The surface covered by this 63-residue minibinder was a largely hydrophobic stretch of helices and loops, edged with charged side chains, on a TIGR03086 family protein from Actinomycetota. All structures and changes in binding came from computation, not experiment.

Target: MNQIADRYRRLSEHFIDLVERVPDDAWTSPSPCDGWTARDVVAHVVDVHGMMLKPLHRGLSDAPAVADDPAGAVRSATADVQRVLDDPESAGTEYDGYFGPTTVQATIDRFLGIDLVVHAWDLASAAGLDEQIAETELARVRADVEDLGDNMRAPNVVGPPLDPPADASEQDRLLAFLGRDPHWTPGTAKARA

Starting binder: MELSPDTAEEREEYMAKVFKKIEEEGKKKGLSEDQVWELKLVFKVLYSIFPPYRDAIKELLSQ

Backbone model:
Amino acid sequence: MNQIADRYRRLSEHFIDLVERVPDDAWTSPSPCDGWTARDVVAHVVDVHGMMLKPLHRGLSDAPAVADDPAGAVRSATADVQRVLDDPESAGTEYDGYFGPTTVQATIDRFLGIDLVVHAWDLASAAGLDEQIAETELARVRADVEDLGDNMRAPNVVGPPLDPPADASEQDRLLAFLGRDPHWTPGTAKARA
Amino acid sequence: MELSPDTAEEREEYMAKVFKKIEEEGKKKGLSEDQVWELKLVFKVLYSIFPPYRDAIKELLSQ
């Protein structure tokens, strides 16, 4: 079994489980992504799944709109990406990217890894669900975001404005690095929305 | 470029404008279609993940 495909399966299955546990009335709740509802978070994740198919000249399969059936939309998009990862020829497809030579599966692993891990926390927070991120996934997100920052060579890329508490967990530290309040709740965002 | 549009439709329009700008700047720099696509992917992912990066991209594209 391909390690990238195994990791993606775990992350996507976890994200689907969260989507299915979101209370119906929470889909319009604000999320830690400023200006985004829980529904907007899921729609973004589906959009990024579609982008993963572009180097293969494919698009997402026909599926319910996120607004109508978020779980159905996510299941369809994740099935499409899992199918790519489970086919060695598709997964191993090479391209010369902005950051150098790479493969479709390496691209999926980096970008959907970031997206699924962090947005699982955003979605869970919007839905009032607890989300504990595995230590290995925290490390991967940190490494991948730092690599992207280094490779962009943007002169104004700076650390997050939030300083974590001295006794912060690794999860709290990563969330603060990504500009999130680790103790965010929907009530915190209502004054802005 | 404003990074926090109010509606899903406004966000989609905003993203299309940013993608178009990335295409235009990439063409000026001689980037391939795959390189341009990967830059769009970086923006799309980090736009939702890392606010300081969103600010850096907005500043870069305004130059």
């Amino acid at each position: 079994m391909n390690q990238i495909a195994d990791r993606y399966r775990r992350l996507s299955e976890h994200f689907i489980d969260l989507v299915e546990r979101v209370p119906d009335d929470a889909w319009t709740s604000p999320s830690p992504c400023d200006g985004w509802t829980a529904r907007d978070v899921v729609a973004h994740v589906v959009d990024v799944h579609g982008m993963m198919l572009k180097p293969l000249h494919r698009g997402l399969s026909d599926a319910p709109a996120v607004a109508d059936d978020p779980a159905g939309a996510v299941r369809s998009a994740t099935a499409d990406v899992q199918r790519v990862l489970d086919d060695p020829e598709s997964a191993g497809t090479e391209y010369d990217g902005y950051f150098g030579p790479t493969t479709v599966q390496a691209t999926i692993d980096r970008f959907l890894g970031i997206d699924l891990v962090v947005h699982a926390w955003d979605l869970a927070s919007a839905a009032g669900l607890d989300e504990q991120i595995a230590e290995t996934e925290l490390a991967r997100v940190r490494a991948d975001v730092e690599d992207l920052g280094d490779n962009m060579r943007a002169p104004n890329v700076v650390g997050p404005p939030l300083d974590p508490p001295a006794d912060a967990s690794e999860q709290d530290r990563l969330l603060a690095f990504l500009g999130r309040d680790p103790h965010w709740t929907p009530g915190t965002a209502k004054a802005r929305a | 470029m404003e990074l926090s549009p109010d509606t899903a439709e406004e966000r989609e329009e905003y993203m299309a404008k940013v993608f178009k700008k990335i295409e235009e700047e990439g063409k000026k720099k001689g980037l391939s279609e795959d390189q341009v696509w990967e830059l769009k992917l970086v923006f799309k992912v980090l736009y939702s993940i890392f606010p300081p990066y969103r600010d850096a991209i907005k500043e870069l594209l305004s130059q």

The binder's second helix made most of the contacts. Each round tested replacements against the parent sequence, meaning the best design so far.

Round 1 made D34E, beside target Y95, and I49F, where isoleucine met target I114, V118, H119 and L178. Benchmarked against the parent sequence, the variant ranked about equally for predicted binding and was set aside. The ring fitted, but binder S48 lost its hydrogen bonds to target H44 and H119, perhaps cancelling any gain.

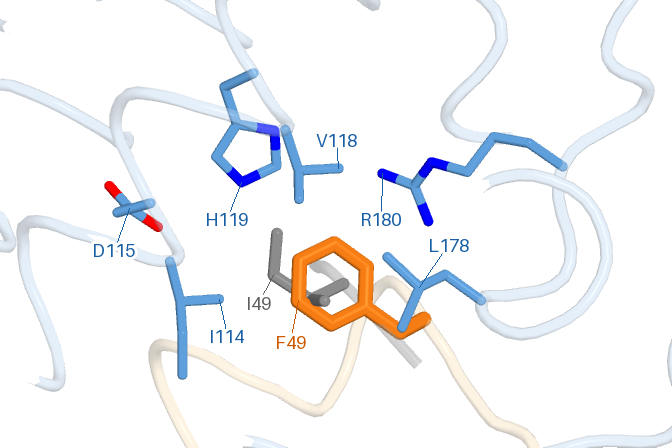
I49F near target I114, V118 and H119, with the old side chain gray, the new orange and the target blue. Each close-up shows one of several predicted models, with close polar atoms joined by dashes; only those that persist from model to model count as bonds in the text.

Round 2 combined L41V, against target M51, M52 and F111, with the peripheral A56S and E59T in the third helix. Relative to the parent sequence, predicted binding was about the same, so none was kept. Valine reached all three partners, suggesting that a shorter hydrophobic group sufficed.

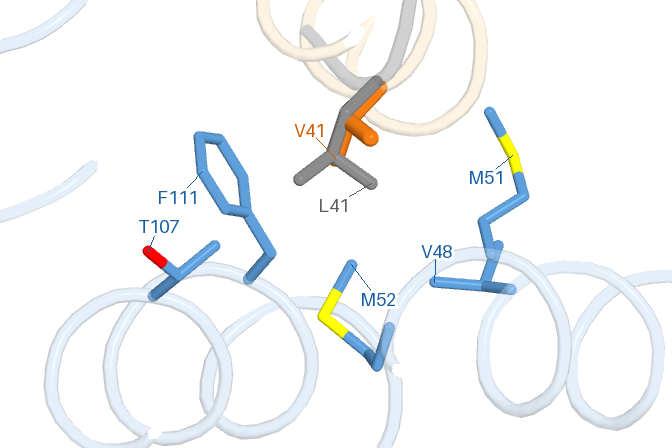
L41V beside target M51, M52 and F111.

Round 3 brought Q35V, beside target G97 and Y98, and W37L, where tryptophan touched target M51, K54, P55, Y95 and T107. Together they tended to worsen predicted binding. Valine kept its partners, but leucine reached only K54 and P55. Losing the broad indole ring and its hydrogen bond to the M51 backbone was the likelier cause.

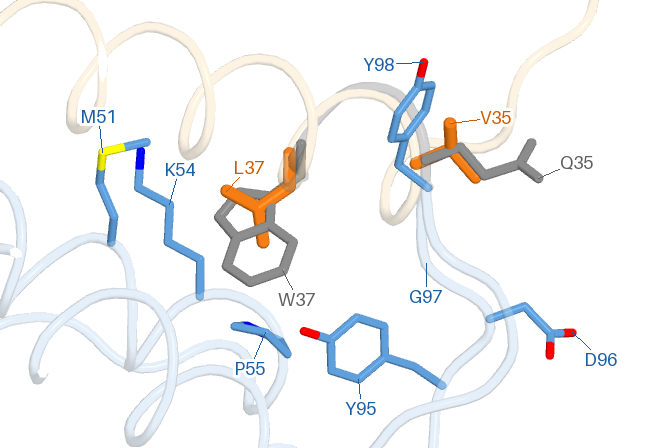
W37L and Q35V near target M51, K54, P55 and Y98.

Round 4 paired K40H, which grazed target M51, with F50L, in a loop resting on target F177 and L178. This binder was expected to bind less avidly than the parent sequence. Leucine traded F177 for target V145, while histidine stayed marginal; the contacts did not settle which replacement mattered.

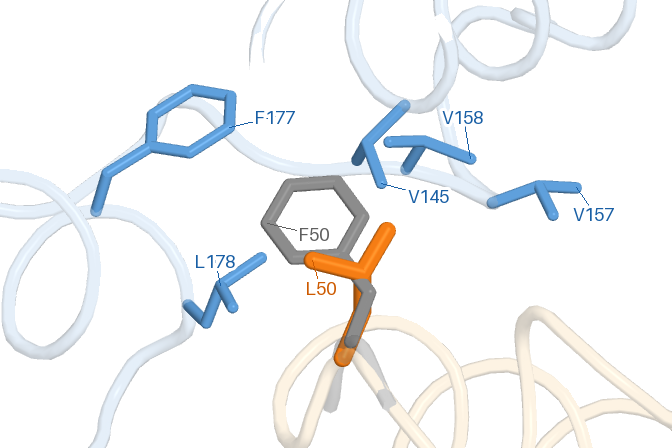
F50L among target V145, F177 and L178.

Round 5 tried V42A, against target F99 and F111, and Y53F, against target M152. With both included, the binder was predicted to track the parent sequence closely, and neither was retained. The old contacts survived and alanine also met M152, so the trimming was apparently tolerated.

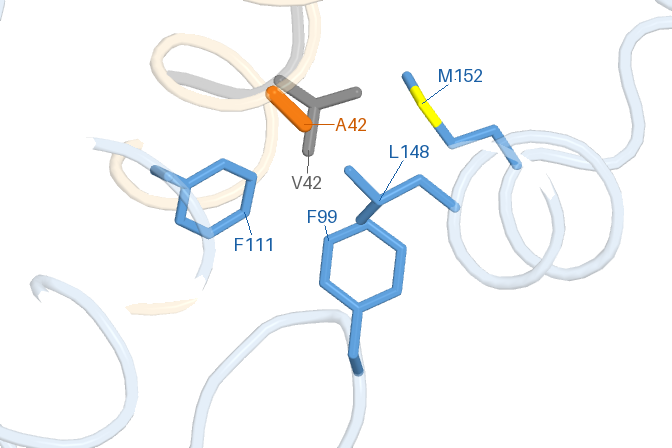
V42A beside target F99, F111 and M152.

Round 6 joined Y53F, beside target M152, to I49V, in the target pocket of I114, V118, H119 and L178. The variant ranked higher for predicted binding and became the parent sequence. Valine gave up L178 but kept the backbone hydrogen bond to target R180, while binder F43 and F50 gained target M152 and V158, respectively. A smaller pocket residue may have let the helix settle, although neither replacement was tested alone.

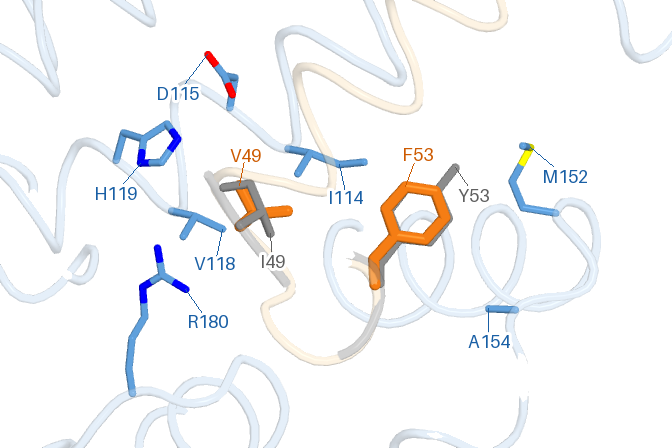
I49V and Y53F near target I114, V118, H119 and M152.

Round 7 introduced S32R, L46A and P52L, at positions that grazed target D96, lay against target L148 and touched target V158, respectively. Relative to the parent sequence, predicted binding was worse. Arginine formed a salt bridge with D96 and leucine added target G159, but alanine scarcely reached L148. Thinner hydrophobic packing may have outweighed those gains.

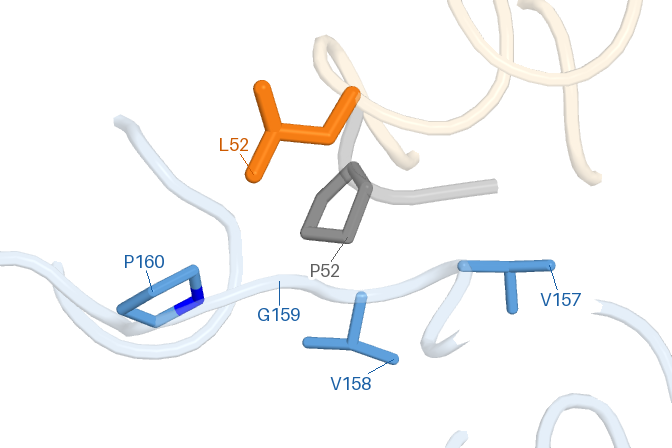
P52L beside target V158 and G159.

Round 8 made A8K, in the first helix just short of target D40; L31W, against target Y98; and P51K, which brushed target L178 and R180. The trio tended to improve predicted binding and was carried forward as the parent sequence.

Binder K8 formed a salt bridge with D40 as binder R11 lost its own, and W31 stayed on Y98. Binder K51 hydrogen-bonded backbone to backbone with L178, despite the nearby like charge of target R192. Proline lacks an amide hydrogen, which may explain why that bond was new. Binder P5 and D6 also engaged target D34 and G35, so the credit could not be apportioned.

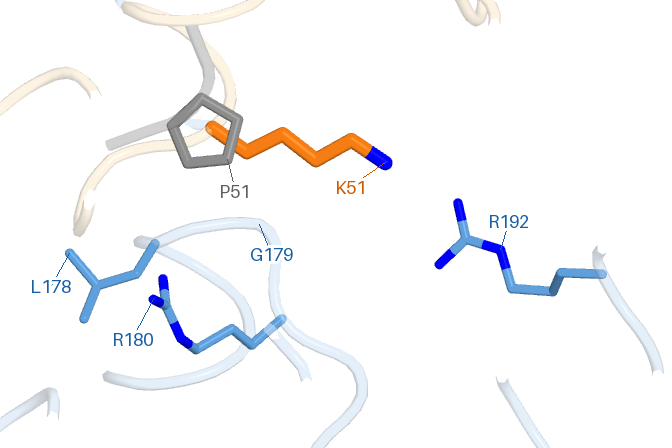
P51K near target L178, G179 and R192.

Round 9 combined P5L, in the loop touching target D34, with I57V, away from the interface. This binder was expected to bind less avidly than the parent sequence. Leucine made no lasting contact, binder D6 lost its hydrogen bond to target G35, and R11 took back target D40 from K8. Proline's rigidity may have helped position the loop.

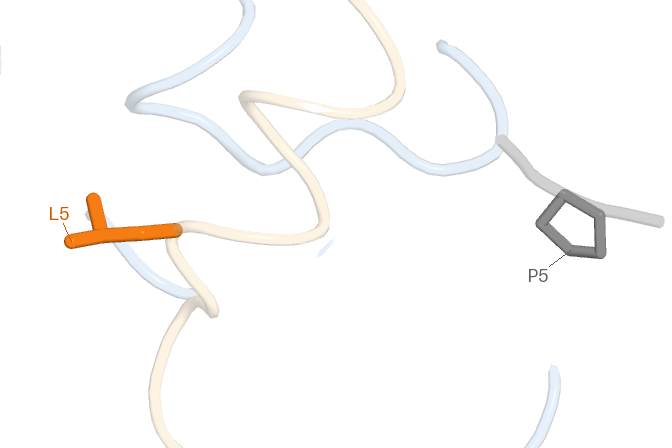
P5L, with the old binder laid onto the new pose and no target residue near enough to draw.

Round 10 coupled P5L, beside target D34, with V42A, against target F99, F111 and M152. With these included, the binder was predicted to underperform the parent sequence. Both positions kept their partners, and leucine added target R192, but binder K44 lost its salt bridge to target D47. The earlier tolerance of V42A cast more suspicion on P5L.

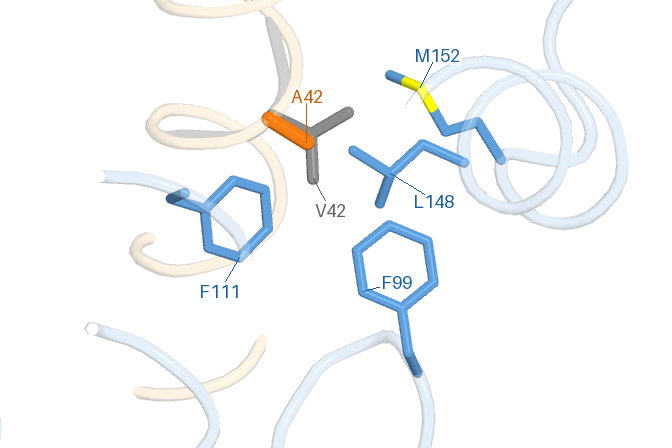
V42A among target F99, F111 and M152.

Round 11 took P5L, again at target D34, with F50S, where the ring lay on target V145, F177 and L178. Benchmarked against the parent sequence, the variant ranked lower for predicted binding. Leucine left the target, serine hardly reached it, and the bond between binder D6 and target G35 disappeared. Either site could have contributed.

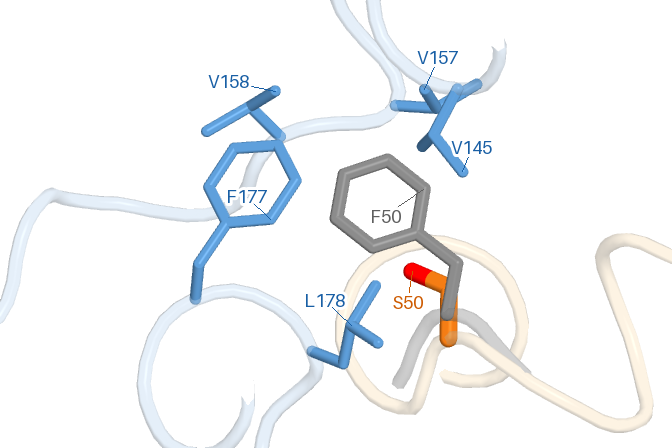
F50S near target V145, F177 and L178.

Round 12 paired F50S, at that same hydrophobic patch, with E2K, where glutamate formed a salt bridge to target R192. Predicted binding was about the same as for the parent sequence, which stayed in place. Both positions lost their steady contacts, though binder P52 gained target L178. The ring thus seemed dispensable here, pointing toward P5L in the previous round.

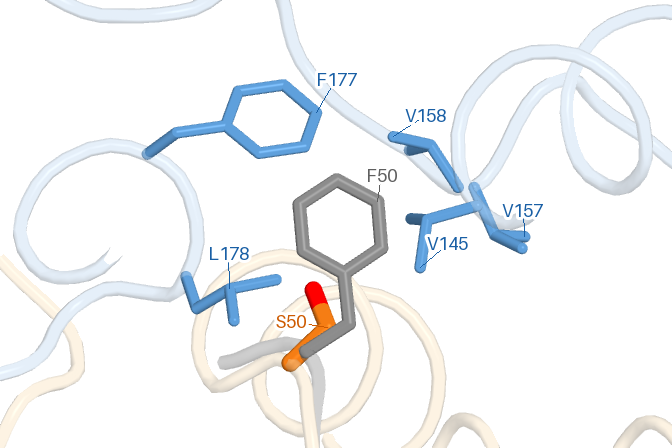
F50S beside target F177 and L178.

Round 13 grouped P5L, at target D34, and V42A, at target F99, F111 and M152, with K17A, off the interface. The combination tended to worsen predicted binding. Alanine 42 kept its partners, but leucine only skimmed D34, and binder D6 again released target G35, consistent with a disturbed loop.

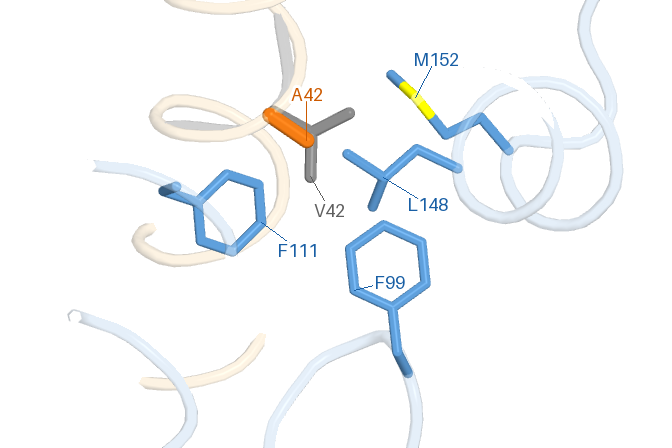
V42A near target F99, F111 and M152.

Round 14 made K8N, at the salt bridge to target D40, and F43L, against target M152. This binder was expected to bind less avidly than the parent sequence. Leucine still met M152, and asparagine hydrogen-bonded to target W36, but a neutral amide probably made a poorer partner for D40 than lysine.

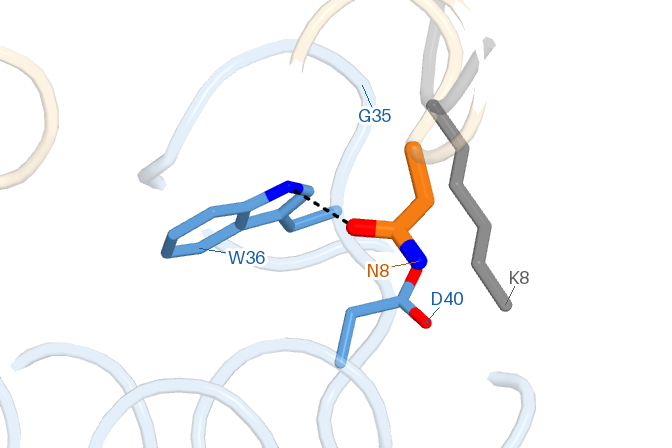
K8N beside target W36 and D40.

Round 15 tried L39R, against target Y98 and M152, and F50E, against target V145, F177 and L178. With both included, the binder was predicted to underperform the parent sequence. Arginine hydrogen-bonded to Y98 but lost M152, and glutamate retained only L178. Placing charges against hydrophobic surface was a plausible cost.

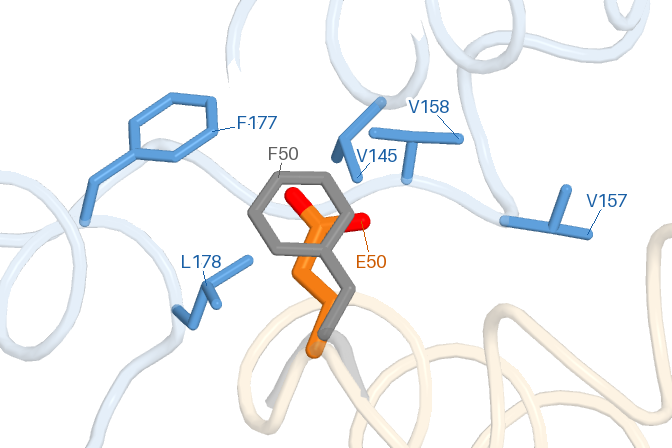
F50E near target V145, F177 and L178.

The best design was therefore that of round 8, carrying A8K, L31W, I49V, P51K and Y53F. Its predicted binding ranked far above that of the start, with a confidently modelled interface.

Final binder: MELSPDTKEEREEYMAKVFKKIEEEGKKKGWSEDQVWELKLVFKVLYSVFKPFRDAIKELLSQ

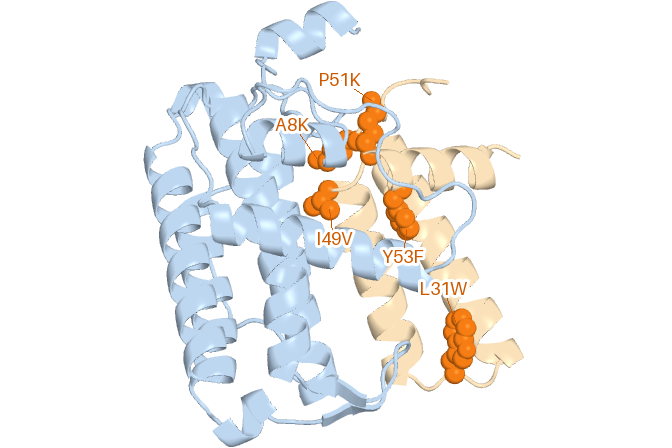
The final complex, with the target pale blue, the binder pale orange and the replaced side chains as orange spheres.

Overall, the predictions favored a hydrophobic second helix, with binder L39, L41, V42, V45 and L46 covering the target surface around M51, F111, L148 and M152. They favored a large aromatic at binder 37, compact valine at 49 alongside phenylalanine at 53, and retained polar links from binder K44 and S48 to target D47, H44 and H119. At the edges, they favored proline at binder 5, a positive charge at 8 facing target D40, and tryptophan at 31 together with lysine at 51.

Binder positions 41, 42 and 50 each tolerated a smaller residue in one combination. The changes to avoid, though none was tested alone, were leucine at 5, shrinking 37 or 46, removing the charge at 8, and putting charges at 39 and 50.